# Mutations in a minibinder designed against a LarC family nickel insertion protein

The target is a bacterial LarC family nickel insertion protein.

Target sequence: MRGRHSRTGGTSQPPPHLSRRKKKGLTHPSVGAGYQRADTDTVDIIETNIDDMSPEITGYVMEKLFAHGALDVFLTPIFMKKGRAATKITVLCHADYRDRLIEMLLTETTTFGVRLSSATRVKLRRDFIQIETQWGPIQAKRGYLNGTLIKTVPEYEDCKRVAEENNVPIRDVYVETLRAITPLTTQNHSAHR

Starting binder sequence: GGDFEDLSPVLPQFTREELRSLAAALKENLQEMHERGADPRDIENVARALMQVMMYLARMDAQ

This is the structural model for those sequences.
């Protein structure tokens, strides 16, 4: 009765839940079928070319875009007609934020228009653990590819809170948490070639 | 009052790899904050921190 599962995504729930689809592997991802659909989403892409923004204004616009729902914002150097140096602004977002971000680009930059497209993203399955540090617990996010843990990343807000509460540099908290995730022995590094 | 932290003094303490990891974490944190409708002041704090990290990385990459 196994091996030939019939798990087809019948439920379109957005579940960061503990359902049987969590980490039990009751329905296994198939590497041979490519990526699982539960680990994909669609993002909208908004692009425009700007040739007259100062670095200060650019930083302000990017900050506002992130604060208003952008998933990512990045700049690409380009050359336009007649060899003019310019910058392409690219914004990734979910559909619920798209119109607001379009309006923000049209009002906060000199552009007269934006280009829209979309992309499918493939994402790692994720869960969370707590990492004990000398300053207290810090949540870390784990990422899995086809059931295999391949990365663990500390949560910044927990690192910031711990750093502030203990009056220590945030970098020390972040690095200590990373080392606690990876049980490395520093003595072996100095003894080997 | 609801000041955003200035991370600029501490950013030189991080390696490039650590900064890239931090930027990725801040982007994910912002996405989660937007999804749950977090306080706009907290969102602005994280967005500013993210921008400081990204600007510093851009300067390192321009070397």
């Amino acid at each position: 009765m196994r091996g030939r599962h019939s798990r087809t995504g019948g439920t379109s729930q957005p579940p960061p839940h503990l359902s049987r689809r969590k980490k039990k592997g009751l329905t296994h991802p198939s590497v041979g079928a490519g990526y699982q659909r539960a680990d994909t989403d669609t993002v909208d892409i908004i692009e425009t070319n700007i040739d007259d923004m100062s670095p200060e204004i650019t930083g302000y616009v990017m900050e506002k875009l992130f604060a208003h729902g952008a998933l990512d914002v990045f700049l690409t150097p380009i050359f336009m007609k007649k060899g003019r140096a310019a910058t392409k602004i690219t914004v990734l977002c979910h559909a619920d934020y798209r119109d607001r971000l379009i309006e923000m680009l049209l009002t906060e930059t000199t552009t007269f228009g934006v280009r829209l497209s979309s992309a499918t993203r493939v994402k790692l399955r994720r869960d969370f653990i707590q990492i004990e540090t000398q300053w207290g617990p810090i949540q870390a996010k784990r990422g899995y590819l086809n059931g295999t843990l391949i990365k663990t990343v500390p949560e910044y807000e927990d690192c910031k809170r711990v750093a502030e509460e203990n009056n220590v540099p945030i970098r020390d908290v972040y690095v200590e948490t990373l080392r606690a995730i990876t049980p490395l022995t520093t003595q072996n590094h100095s003894a080997h070639r | 009052g609801g000041d955003f932290e200035d991370l600029s003094p501490v950013l030189p303490q991080f390696t490039r790899e650590e900064l890239r990891s931090l930027a990725a974490a801040l982007k994910e944190n912002l996405q989660e904050m937007h999804e749950r409708g977090a306080d706009p002041r907290d969102i602005e704090n994280v967005a500013r921190a993210l921008m400081q990290v990204m600007m510093y990385l851009a300067r390192m990459d321009a070397q």

All structures and mutational effects described here are computational predictions, evaluated at the binding interface, and none is measured.

## The binder's second and third helices

The first mutant combines L22I and L50F. Binder L22, in helix 2, rests against target Y174, and binder L50, in helix 3, against target F66. Think of the pair as a large downgrade to predicted binding. The mutant cannot be placed reliably on the target, so no contacts explain the loss, and neither mutation can be blamed alone. The starting design remains the running best.

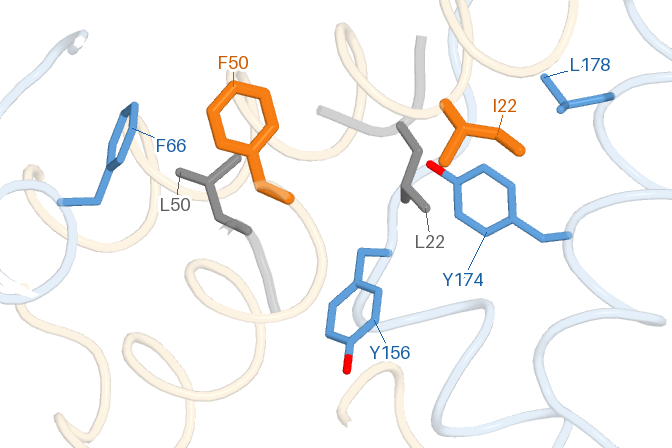
L22I and L50F with target F66, Y156, Y174 and L178, showing old side chains in gray, new ones in orange and target residues in blue. In every panel, a dashed line is a polar contact in that particular model; a bond that most other predictions lack is treated as absent in the text.

M51L changes a helix 3 methionine that touches target M62, E63 and F66. It appears detrimental to predicted binding and is dropped. Leucine keeps M62 and reaches target G59 but gives up E63 and F66, which suggests that its shape covers this patch less well.

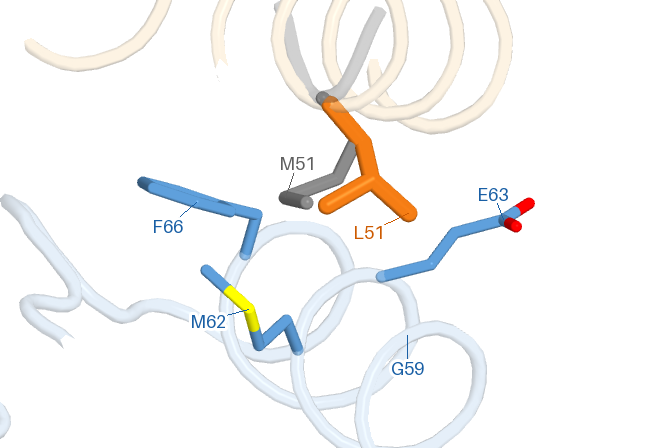
M51L with target G59, M62, E63 and F66.

E32D shortens a helix 2 glutamate that has no persistent contact with the target. In this mutant, predicted recognition of the target is better, and it becomes the running best. The aspartate forms a salt bridge with target K141, and elsewhere binder E18 meets target V175. The new charge pair probably outweighs any repulsion from nearby target E155.

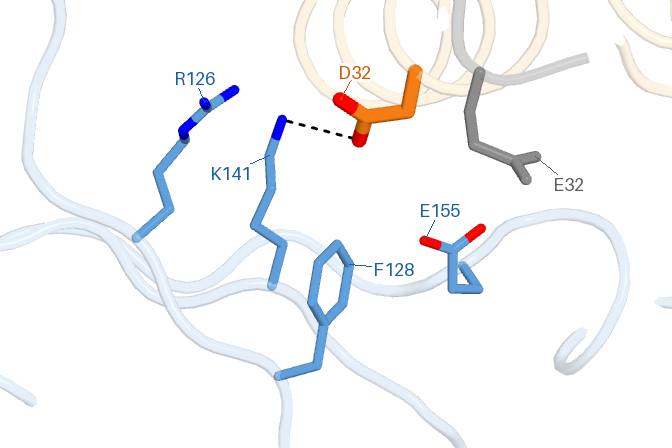
E32D with target R126, F128, K141 and E155.

L26I alters a helix 2 leucine lying against target Y156. Following this mutation, the target is expected to be bound better than by the running best, and L26I is carried forward. Isoleucine still touches Y156, while binder N29 gains contact with that ring and a hydrogen bond to the backbone of target E157. Binder M33 also reaches E157. The β-branched side chain may let this stretch of helix settle more closely.

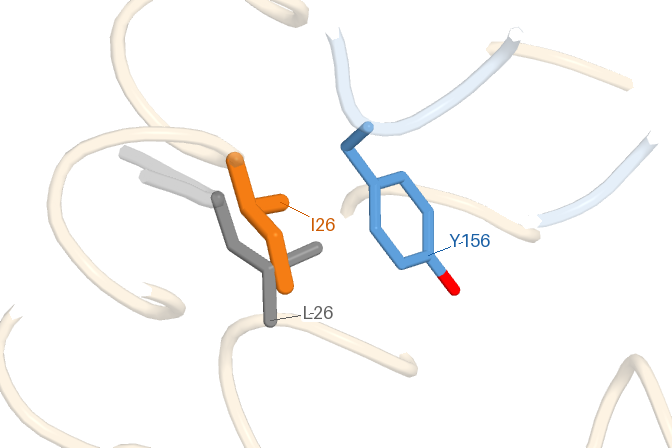
L26I with target Y156.

A25S adds a hydroxyl to a helix 2 alanine that contacts target Y174. Think of it as neutral for predicted binding; it is not kept. Serine hydrogen-bonds to the backbone of target P154 and Y156, and binder Q13 and K27 gain contact with target R171 and F66, respectively. Binder N29, however, no longer lies against Y156. That loss and the cost of desolvating a hydroxyl may cancel the gains.

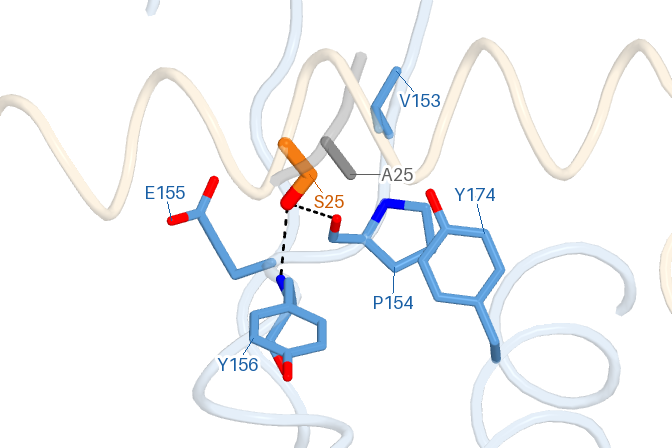
A25S with target P154, Y156, Y174 and neighboring residues.

L22F and L30I come together in helix 2, where L22 now touches target Y156 and Y174, and L30 touches target F66. The pair appears inconsequential for computed binding and is set aside. F22 keeps both tyrosine contacts and adds target I170, while I30 stays against F66. The hydrogen bond from the backbone of residue 22 to Y174 disappears, as does the contact of binder H34 with target A67, so gains and losses plausibly balance.

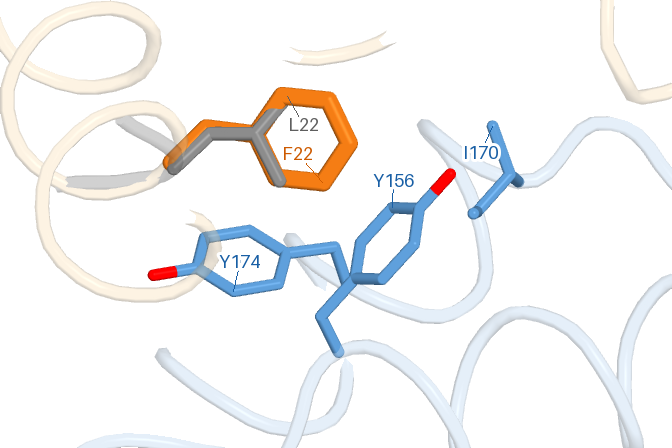
L22F with target Y156, I170 and Y174.

## Contacts with target K160, R171 and their surroundings

Q13G removes the side chain of a helix 1 residue whose backbone hydrogen-bonds to target R171. Modelled recognition of the target is poorer in this mutant, so Q13 stays. Glycine holds no lasting contact, and binder N29 and M33 lose interactions with target E157. Because the original bond uses the backbone, the likely cause is indirect: glycine may loosen the helix and shift the binder.

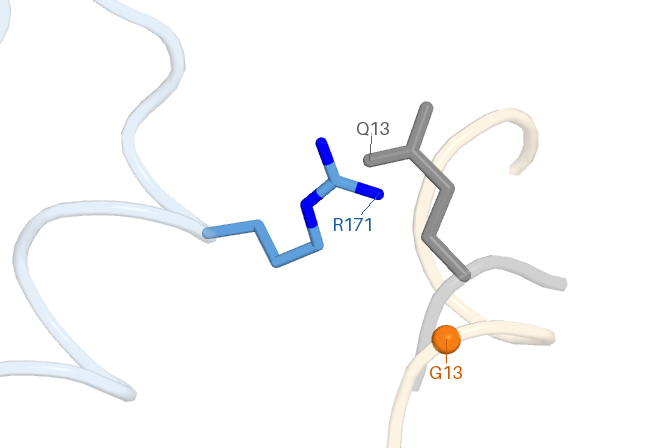
Q13G with target R171.

A49M enlarges a helix 3 alanine that only grazes target Y156. Following this mutation, the target is predicted to be bound far worse than by the running best, and A49 is retained. Methionine makes fuller contact with Y156, but binder F4 leaves target A163 and E164, and binder E5 loses its salt bridge to target K160. The added bulk may wedge the binder's N-terminal loop away.

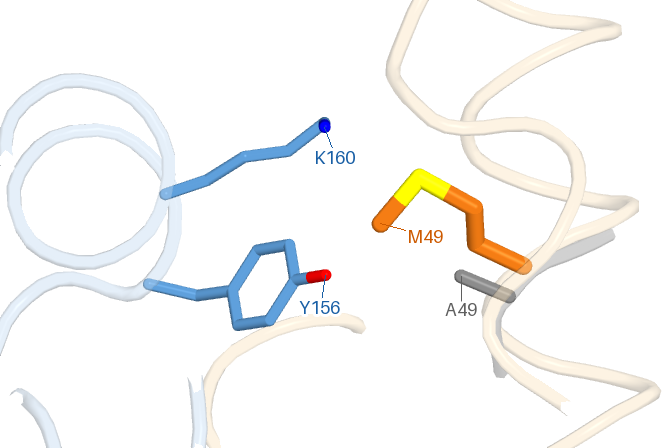
A49M with target Y156 and K160.

F4Y and E5D alter that loop, where F4 lies against target A163 and E164, and E5 pairs with target K160. Think of the combination as neutral for expected binding; the running best is unchanged. Y4 keeps both contacts, adds K160 and hydrogen-bonds to the backbone of target V168, while D5 preserves the salt bridge. An aromatic ring and an acid seem to serve much as before.

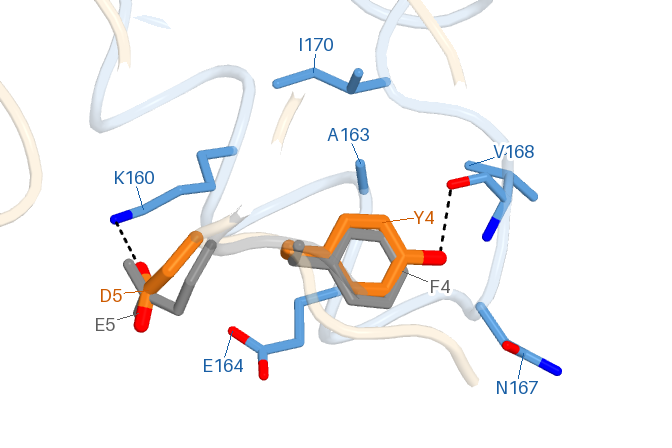
F4Y and E5D with target K160, A163, E164 and V168.

## The helix 2 face and the patch around target F66

E28Y replaces a helix 2 glutamate that forms salt bridges with R126 and K141 on the target's strands. It appears detrimental to predicted binding and is discarded. Tyrosine merely brushes K141, and a neutral ring presumably cannot replace a carboxylate shared by two basic side chains.

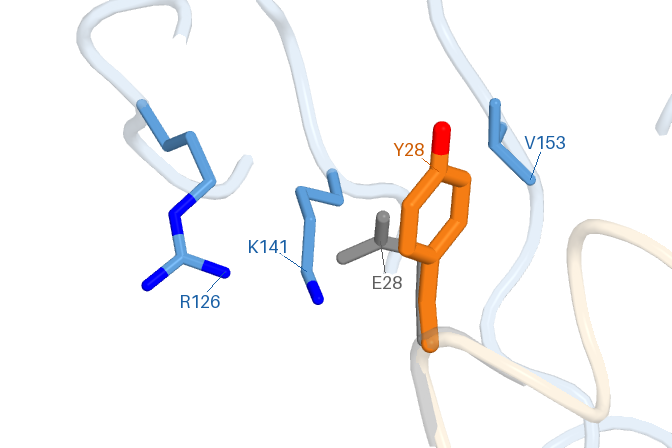
E28Y with target R126, K141 and V153.

The next mutant carries A24L and M51V. Binder A24, in helix 2, has no stable target partner, whereas M51 touches target M62, E63 and F66. Predicted recognition of the target is better, and both mutations enter the running best. L24 reaches target V153, V51 keeps the methionine's partners while adding target G59, and binder M54 gains target M62. Unlike leucine at position 51, valine seems to fit the whole patch, although this mutant alone cannot divide the credit between the mutations.

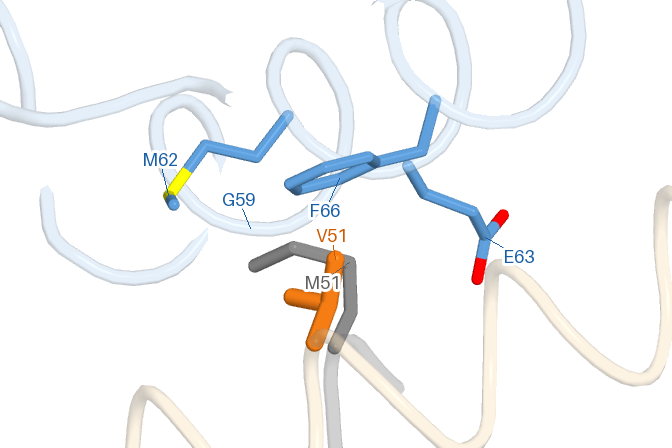
M51V with target G59, M62, E63 and F66.

E5D returns alongside V46T. Binder E5 pairs with target K160 and sits near the like-charged target E164, while V46, in helix 3, touches target Y156. Following these mutations, the target is expected to be bound about as well as by the running best, which stands. D5 retains the salt bridge and T46 the tyrosine contact, probably because one conserves charge and the other shape.

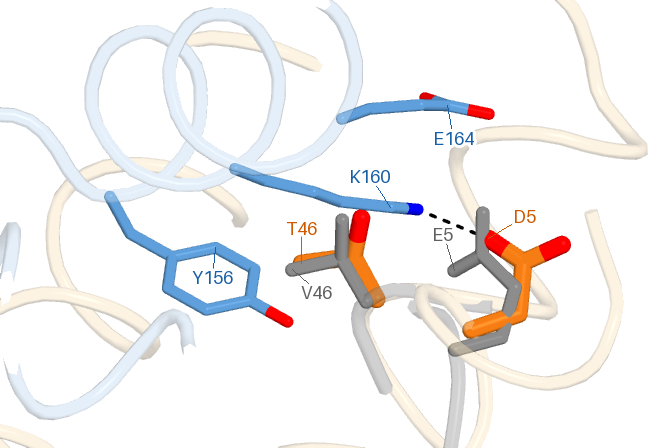
E5D and V46T with target Y156, K160 and E164.

N29A truncates a helix 2 asparagine that lies against target Y156 and E157, hydrogen-bonding to the backbone of both and to the E157 side chain. Think of it as a downgrade to modelled binding; N29 is kept. Alanine retains only a contact with Y156, and the missing amide hydrogen bonds are the likely cost.

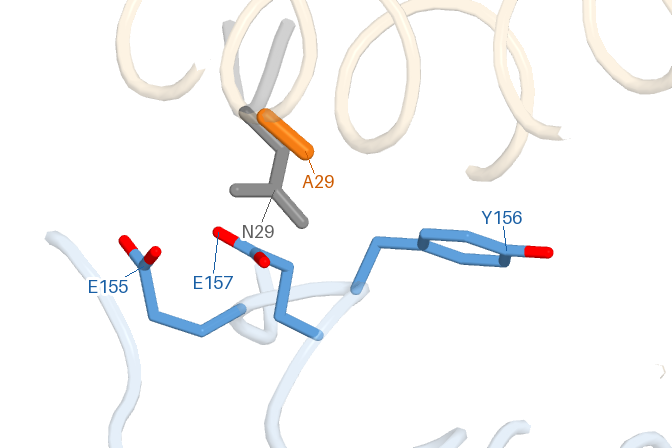
N29A with target E155, Y156 and E157.

## The binder's N-terminal loop and helical positions 35 and 51

F4Y now comes alone, at the loop residue that touches target A163 and E164. It appears inconsequential for predicted binding and is not adopted. Tyrosine keeps those contacts, adds target V168 and hydrogen-bonds to the backbone of A163 and V168. These bonds may do little more than replace bonds to water.

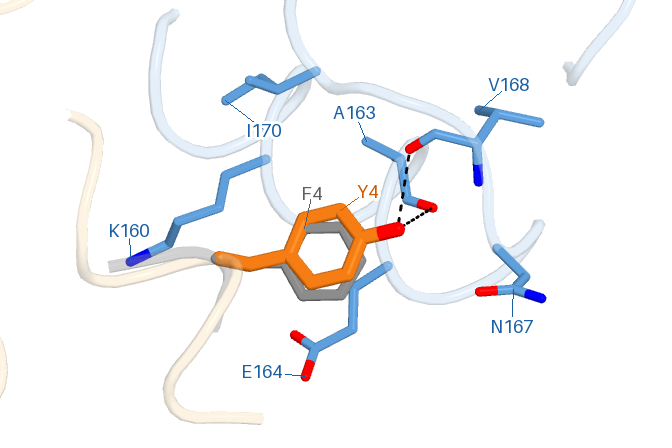
F4Y with target A163, E164, V168 and neighboring residues.

E35Q neutralizes a helix 2 glutamate with no regular partner on the target. In this mutant, computed recognition of the target is essentially unchanged, and the running best stands. Glutamine finds no partner either, suggesting that this charge matters little to the interface.

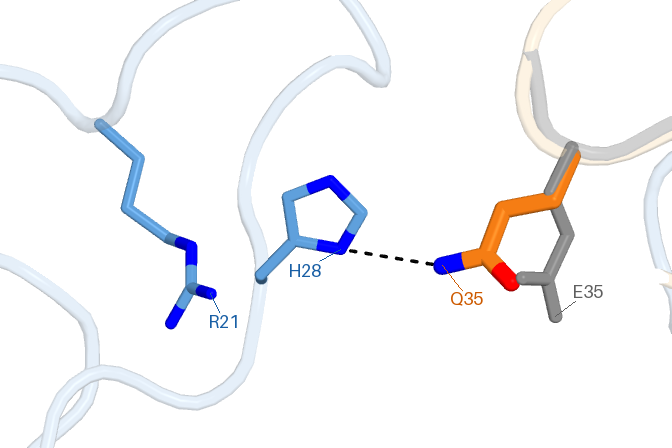
E35Q with target R21 and H28.

G1M adds a side chain at the binder's N-terminus, which makes no sustained target contact. Following this mutation, the target is predicted to be bound about as well as by the running best, and G1 remains. Methionine only skims target N167, probably too lightly to matter.

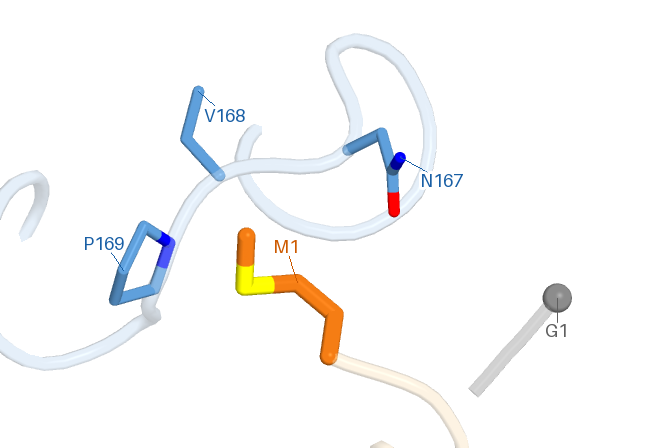
G1M with target N167, V168 and P169, with the old binder superimposed on the new pose.

F4Y is combined with the reversion V51M. Binder F4 touches target A163 and E164, and V51 spans target G59, M62, E63 and F66. Think of the pair as a downgrade to predicted binding; neither mutation is kept. Y4 here contacts target K160 and E164, M51 misses G59, and binder M54 loses M62. Since F4Y alone is neutral in the same background, the loss of valine is the likelier cause.

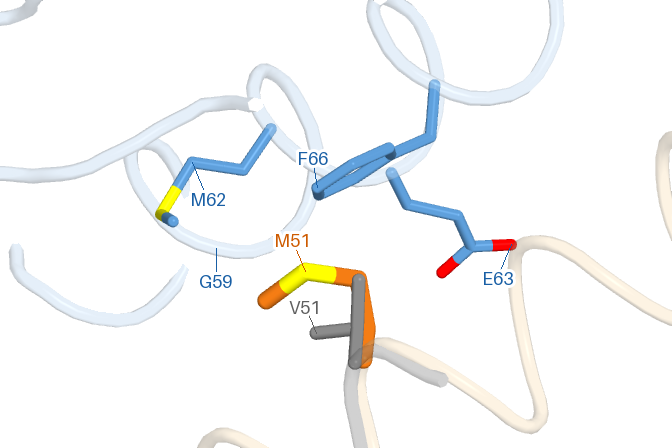
V51M with target G59, M62, E63 and F66.

## The whole interface

The best design carries A24L, L26I, E32D and M51V. Its predicted binding is far better than that of the starting design, and its interface is modelled with confidence.

Final binder sequence: GGDFEDLSPVLPQFTREELRSLALAIKENLQDMHERGADPRDIENVARALVQVMMYLARMDAQ

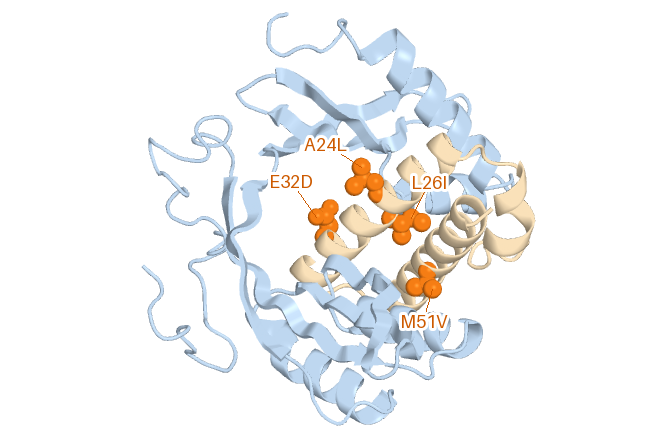
The final complex, with the target in pale blue, the binder in pale orange and the side chains changed by A24L, L26I, E32D and M51V as orange spheres.

The predictions favor a binder that covers two largely hydrophobic patches with closely fitting side chains. Binder L30, A47, L50, V51 and M54 surround target F66, with valine apparently the best of the residues tried at position 51. Binder L22, A25, I26 and V46 cover the patch formed by target Y156 and Y174, with isoleucine preferred to leucine at 26, and binder L24 extends the surface to target V153.

Around these patches, they favor acids at binder positions 28 and 32 facing the basic site of target R126 and K141, with the shorter aspartate at 32, and an asparagine at 29 to bond with the target backbone. In the binder's N-terminal loop, either phenylalanine or tyrosine serves at position 4, and either acid at 5 pairs with target K160.

They disfavor a bulky methionine at binder position 49, glycine at 13, leucine at 51, the combination of L22I and L50F, and removal of the E28 charge or the N29 amide. Added hydroxyls at positions 4 and 25 bring no predicted gain despite their new hydrogen bonds, so a new contact is best weighed against what it may cost in desolvation or displace elsewhere.